# Substitutions in a minibinder against a PilZ domain-containing protein

A tryptophan on a strand marks the site studied here, on a PilZ domain-containing protein from Planctomycetota. Beside that strand, a helical stretch presents isoleucine, valine and threonine side chains to an 85-residue minibinder.

Target sequence: MPLEPERRDFVRVAADIAVRYRFRSVSRKDSDATDKVMTGATTNLSGGGLLLRGPIPEIGIVTQLVTGKATLEVELTLPNDPRPIPAKARCTWVETVEEETLRCHLGLRFTEITPEDKERIFRYVIRVQMPV

Starting binder sequence: SEEEEREELERAIKRLKEEVLELMEEALESGDKKVFFKAARLWMRLPAALESSSSDELEEVLEEAYEEFAELEREARRRRRRRRQ

Co-folded model of the target and the binder:
């Protein structure tokens, strides 16, 4: 059994990576909530997912996330490469940071990401683990 | 049998998930963000336990989840200020 990709999916690094994201709802409305591109940052990152810190458009989106009726489209920008890494993710964990402003931590697991972009994340994670 | 016990635990978890979702919807309608987010976290824990736990571990998770759910229902009743709106 190969060691490289599967083992590295468990390695998490503290990382403050810029993220642009939007929520996608199964009920597809041209509503501002699902088309709005938001910005936030990671708290940590791995080959399999990330912990996103940022706003949500409304509290009701949380119900859609937990029931699987909404997912996220994300674009990560690693510090050393301006090409964004697009991915789709599902939310596996949610916690509020500030209730008045609806800022949350969202645990995200990648559901669609190209092998090439996943490798870019793996290389970044390893570089942070071994900084020379 | 152990298989029958596992199936009973899985059904109990599915039933609890339905109750937690109902609590989430009620909390949302009443504006109770604290209960809402606690219920959402409970909801998200239950599928993970189902996929990765032995039957003994699942039974413990279910017992803890029922206790947490009961606390949330009690908290929701105390905070049901939305009836006056």

All structures and outcomes below are computed predictions, plausible but not verified by measurement.

In the starting design, the binder's first helix lays L21, M24 and L28 along target I59, T63, V66 and T67. Its second helix contributes K33, F36, F37, W43 and M44, which together span the target's helical stretch and the strand around W93. Every substitution is in the binder, and each candidate is built on and compared with the working design, the best one so far.

## K33→I + F37→I + A40→L

K33→I + F37→I + A40→L lowers predicted affinity, and the candidate has no reliable placement. Isoleucines replace a lysine that hydrogen-bonds to the backbone of target E99 and a ring resting on target I59, V62, V94, T96 and C104. Leucine may also crowd the space where A40 grazes target V62, V66 and V94. The starting design is kept.

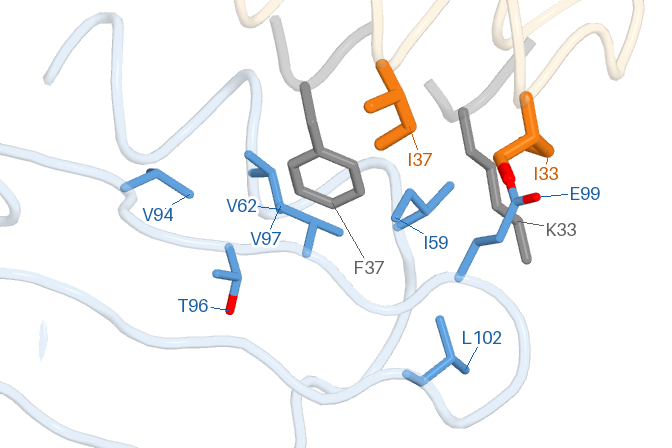
F37→I and K33→I near target I59, V62, V94 and E99, with old side chains gray, new ones orange and target residues blue. Here and below, any dashes link polar atoms that lie close in one sampled model; the text counts only contacts that most of the models share.

## F37→M

The F37→M variant is predicted to bind worse and is dropped. The model cannot place it with confidence. Methionine remains nonpolar, but in this sequence a flexible chain may be a poor replacement for the ring between target I59 and V94.

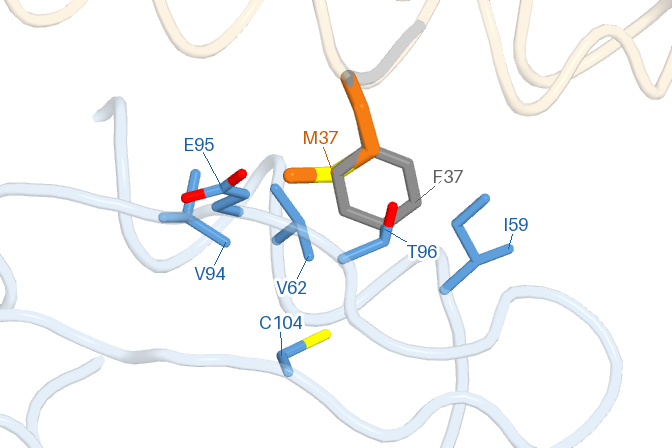
F37→M, laid onto the earlier design's pose, beside target I59, V62, V94 and T96.

## L28→F + R41→M

With L28→F + R41→M, predicted binding goes down, and no dependable complex emerges. Phenylalanine adds bulk where binder L28 meets target I59, while methionine removes a charge lying loosely against target W93, V94 and E95. Either could be responsible, and neither is retained.

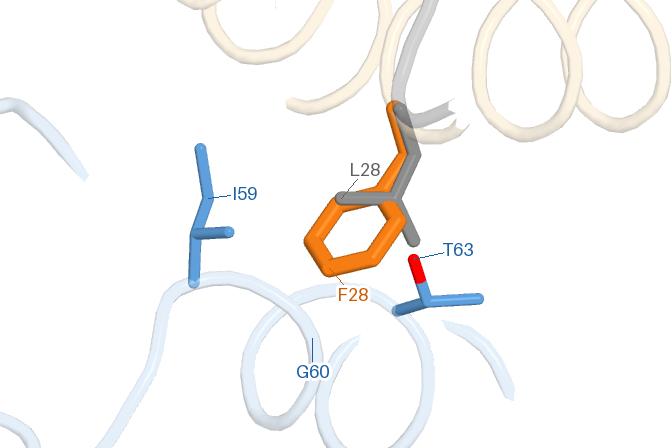
L28→F, laid onto the earlier design's pose, beside target I59, G60 and T63.

## K33→N + F37→M

With K33→N + F37→M present, the binder's hold is expected to loosen. Its position is uncertain, and the pair is set aside. Asparagine lacks the reach with which lysine meets target I59 and E99, although the methionine, already unfavorable alone, could account for the result.

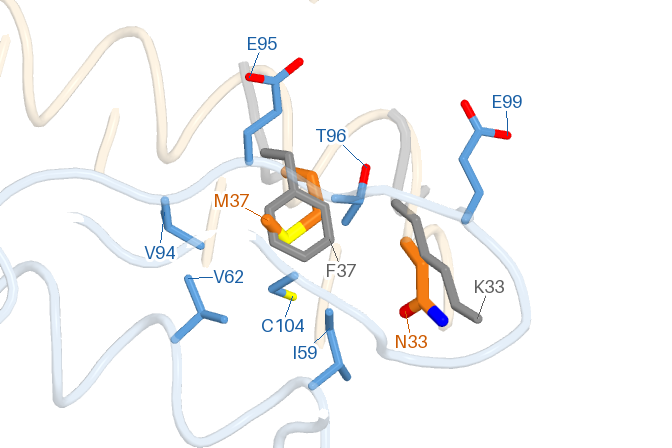
F37→M and K33→N near target I59, V62, V94 and E99.

## L21→Q + M44→T

The computed change in binding for L21→Q + M44→T is a decrease, with no trustworthy pose. Binder L21 rests on target T67, and binder M44 stretches across target V66, C91, T92 and W93. Both replacements are more polar, and threonine is probably too short to span that patch. The starting design stands.

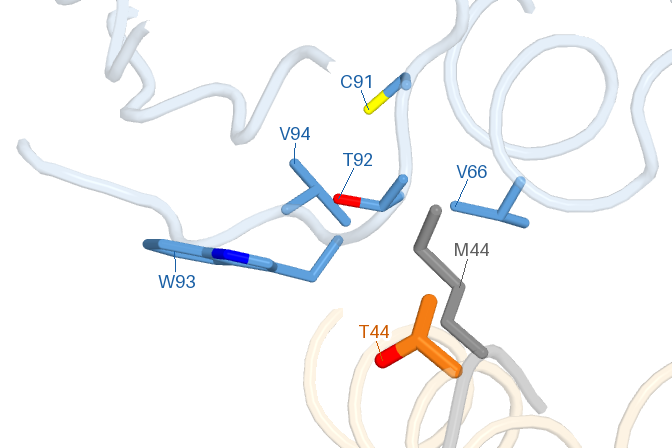
M44→T facing target V66, C91, T92 and W93.

## F37→N + R41→Y + W43→L

F37→N + R41→Y + W43→L reduces predicted affinity and is discarded. It removes the rings lying on target V62 and V94 and on target V66 and T67, while adding one near target W93. The loss of nonpolar surface at 37 and 43 may matter, but the candidate's placement is too uncertain to tell.

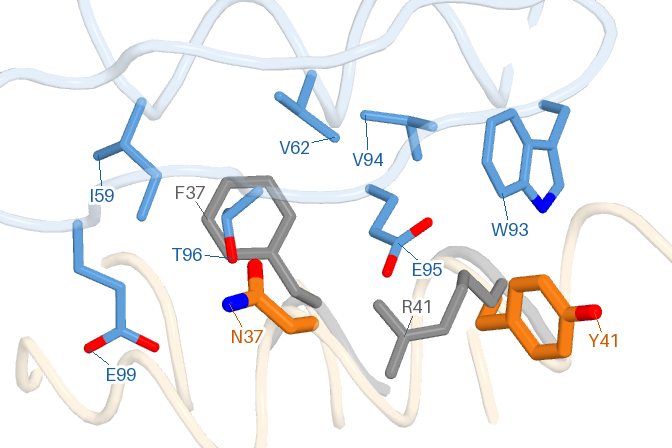
F37→N and R41→Y, laid onto the earlier design's pose, near target V62, W93 and V94.

## W43→Y

For the W43→Y variant, the interface is predicted to bind far better, and it becomes the working design. Tyrosine keeps tryptophan's contact with target V66 and T67 but gives up its hydrogen bond to the V66 backbone, which is evidently dispensable. The smaller ring may seat more easily, though the contacts alone do not explain so large a gain.

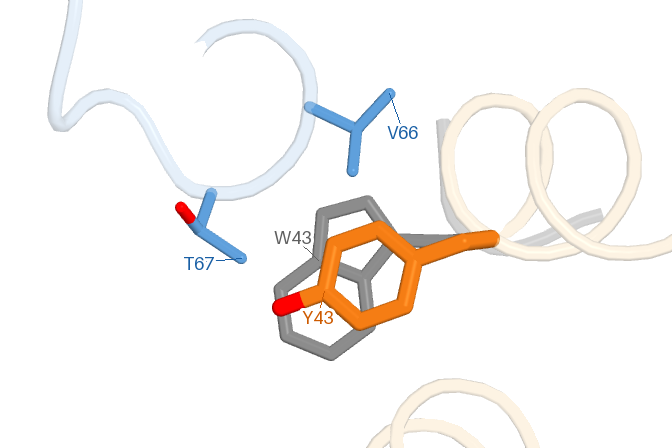
W43→Y against target V66 and T67.

## L21→E + F36→H

Predicted binding falls sharply with L21→E + F36→H, leaving no credible pose. Glutamate brings charge to the contact with target T67, and histidine puts a polar ring where phenylalanine covers target I59 and V62. Burying either group is probably costly. The working design is unchanged.

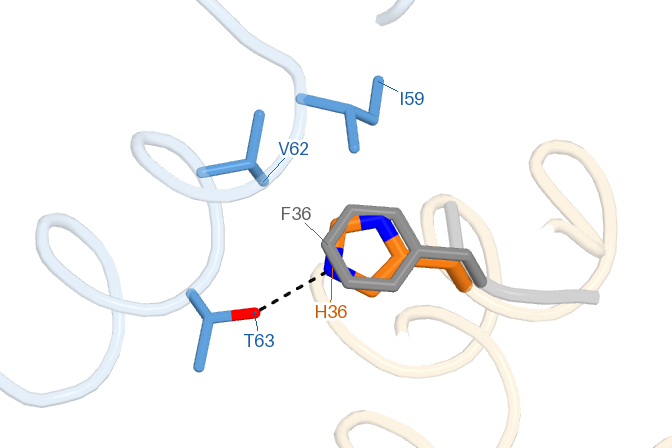
F36→H beside target I59, V62 and T63.

## F37→M + M44→L

Given F37→M + M44→L, the hold on the target is expected to tighten, and both are carried forward. Binder M37 keeps target I59, V62 and T96, trading C104 for V94 and E95. Binder L44 keeps target V66 and T92 through V94 but leaves C91. Binder R41 settles onto target V94, while binder K33 withdraws from target I59 and E99.

Since F37→M alone lowers predicted affinity in the starting design, its effect appears to depend on context, here binder Y43, L44 or both.

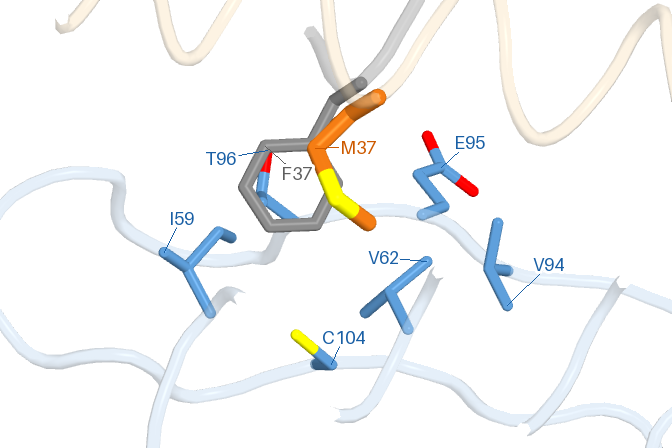
F37→M among target I59, V62, V94, E95 and T96.

## K33→D + A40→L + R41→E

For K33→D + A40→L + R41→E, the model returns a large decrease in binding and no settled placement. Two positive binder side chains turn negative near target E99 and E95, which may cause repulsion. Leucine again enlarges the small residue facing target V62, V66 and V94. None is kept.

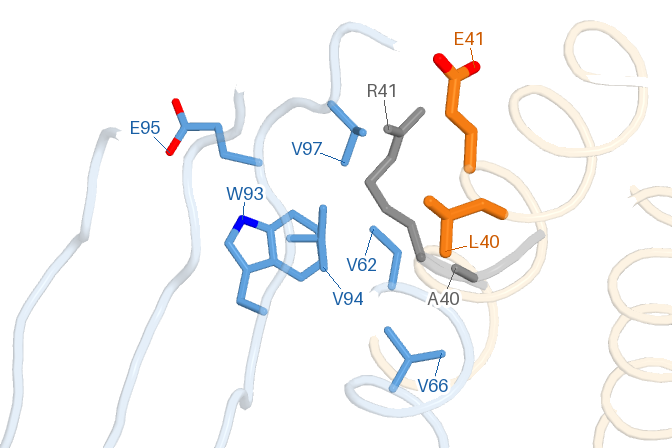
A40→L and R41→E near target V62, V66, W93, V94 and E95.

## E57→Q

E57→Q leaves predicted affinity about the same and is not adopted. The position lies in the binder's third helix, where neither the acid nor the amide makes lasting contact with the target.

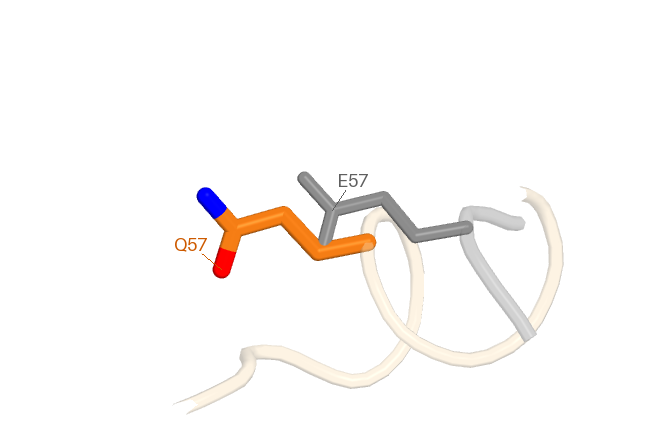
E57→Q, with no target residue close enough to draw.

## L21→I + L44→P

The L21→I + L44→P variant is predicted to bind far worse, and its pose is unreliable. Isoleucine is a conservative change at a position that only brushes target T63 and T67. Proline seems the likelier cause, since it disrupts helices and removes the leucine covering target V66 and T92 through V94. Both are dropped.

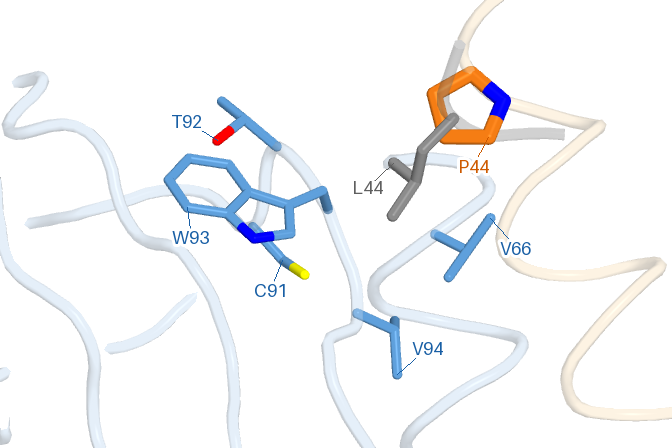
L44→P facing target V66, T92, W93 and V94.

## M37→E + R41→K

With M37→E + R41→K, computed binding drops steeply, and the binder has no clear position. Glutamate introduces charge among target I59, V62 and V94, close to the acidic E95, a likely penalty. Lysine preserves the charge of binder R41 but lacks its flat end group for resting on target W93. The working design stands.

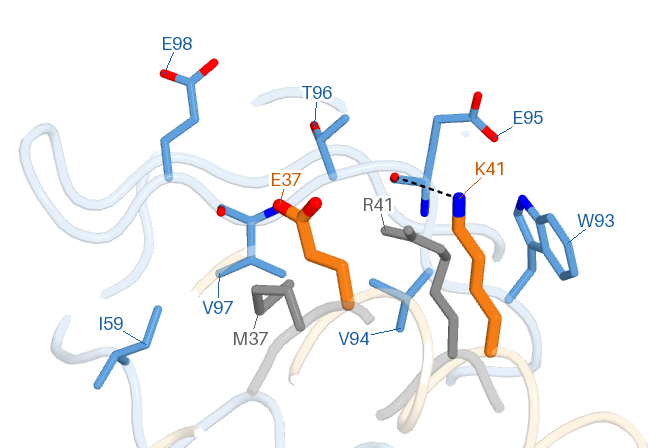
M37→E and R41→K near target I59, W93, V94 and E95.

## K33→V + S52→Y

Once K33→V + S52→Y is present, the binder's hold is predicted to strengthen, and the pair joins the working design. Valine sits against target E99, which the lysine by this stage only skims. Neither serine nor tyrosine at 52 steadily contacts the target. Binder R41 gains a hydrogen bond to the backbone of target V94, while binder M37 leaves target I59. A small shift of the second helix may underlie the gain, which cannot be assigned to either substitution.

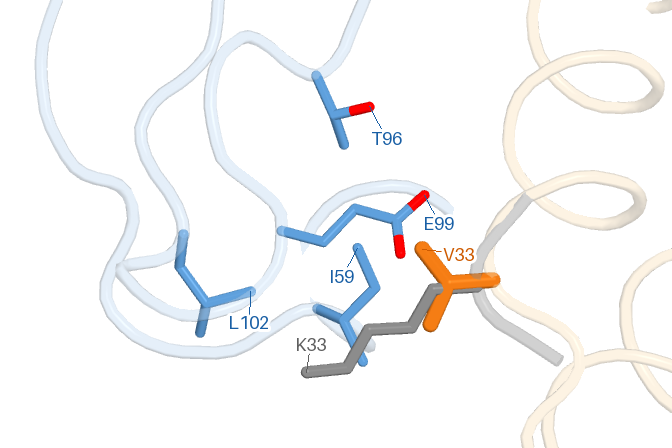
K33→V near target I59, T96, E99 and L102.

## L44→R

The predicted effect of L44→R is a large decrease in binding, with no dependable pose, so leucine stays. Arginine puts a long, charged side chain onto target V66 and T92 through V94, with target R90 nearby. This isolated substitution suggests that the patch needs a nonpolar partner.

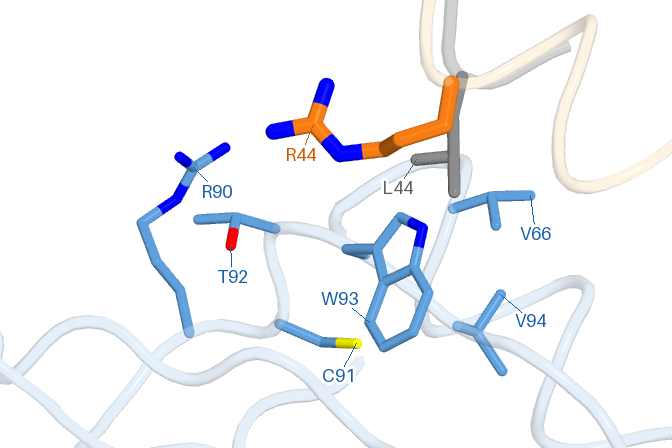
L44→R near target V66, R90, T92, W93 and V94.

## A27→T + E57→Q

A27→T + E57→Q keeps predicted affinity roughly level and is not carried forward. Neither position has a persistent target contact before or after. Binder V33 and M37 both pick up target I59, so added contact need not bring a predicted benefit.

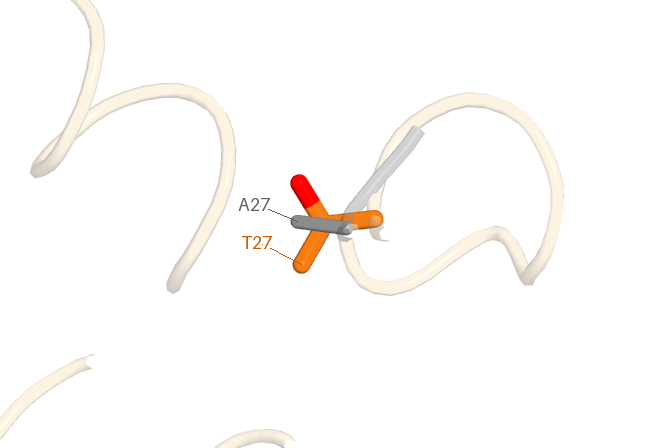
A27→T, with no target residue near enough to show.

## M37→F + L44→M

For the M37→F + L44→M variant, which restores the starting residues at both positions, the modelled interface binds worse. Binder F37 regains target I59 and C104 but leaves E95, and binder M44 exchanges target V94 for C91. Binder V33 reaches target I59, while binder R41 loses its hydrogen bond to the target V94 backbone. That loss may contribute to the decline. M37 and L44 are retained.

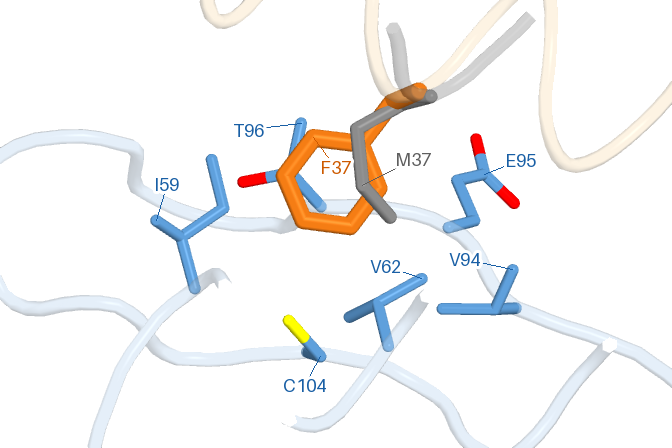
M37→F among target I59, V62, V94, T96 and C104.

## P47→T + S53→G + E57→Q

Predicted binding goes up with P47→T + S53→G + E57→Q, and all three enter the working design. None makes steady contact with the target, but binder E51 forms a salt bridge with target R90, while binder L44 eases off target V94. Removing a proline from the second helix and placing glycine in the following loop may reposition E51. E57→Q has little predicted effect alone, which points toward the other two without separating them.

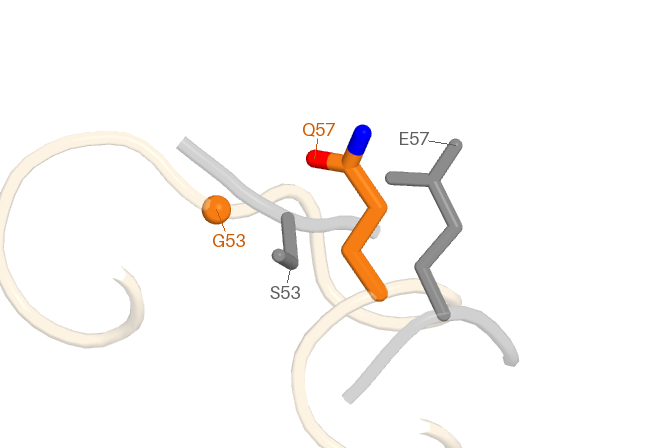
E57→Q and S53→G, with no target residue within drawing range.

## L28→N + L44→Q

With L28→N + L44→Q in place, the binder's hold is expected to loosen greatly. Asparagine only grazes target I59, and glutamine keeps target V66 and W93 but loses C91 and T92. Binder M37 gains target I59, but binder R41 loses both target W93 and its hydrogen bond to V94. Polar amides appear to cover these surfaces poorly, and both leucines stay.

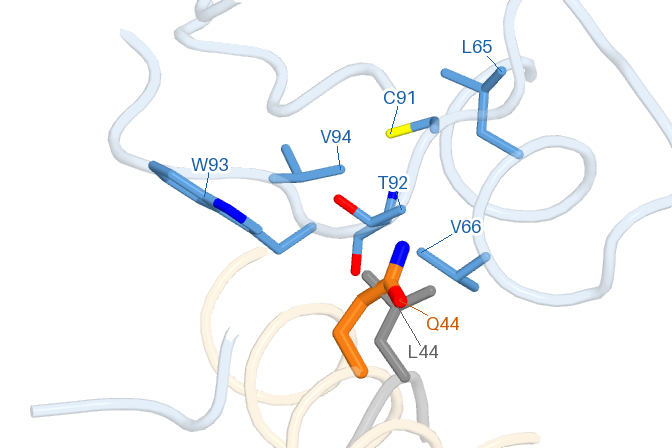
L44→Q near target V66, C91, T92 and W93.

## The final design

The best design carries K33→V + F37→M + W43→Y + M44→L + P47→T + S52→Y + S53→G + E57→Q. It is predicted to bind far better than the start, with a confidently modelled interface.

Final binder sequence: SEEEEREELERAIKRLKEEVLELMEEALESGDVKVFMKAARLYLRLTAALEYGSSDQLEEVLEEAYEEFAELEREARRRRRRRRQ

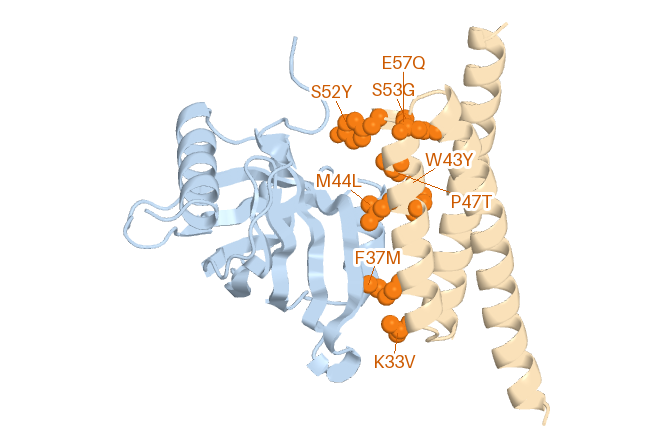
The final complex, with the target pale blue, the binder pale orange and side chains that differ from the start as orange spheres.

## What the target wants from a binder

The predictions favor a mostly nonpolar face spanning the target's helical stretch and the neighboring strand. Binder L21, M24, L28 and F36 cover target I59, V62, T63, V66 and T67. Tyrosine is clearly preferred to tryptophan at binder position 43, against target V66 and T67. With that tyrosine present, methionine at 37 and leucine at 44 are favored as a pair, the first over target V62 and V94 through T96, the second over target V66 and C91 through W93.

Around this core, the favored design has valine at 33 against target E99, arginine at 41 resting on target W93 and hydrogen-bonding to the V94 backbone, and glutamate at 51 paired with target R90. Changes around the end of the second helix may help without touching the target.

The predictions most directly disfavor arginine at binder position 44. On the weaker evidence of combined substitutions, they also disfavor polar or charged side chains at 21, 28, 36, 37 and 44, proline at 44, leucine in place of the small A40, and acidic residues at 33 and 41, near the target's glutamates.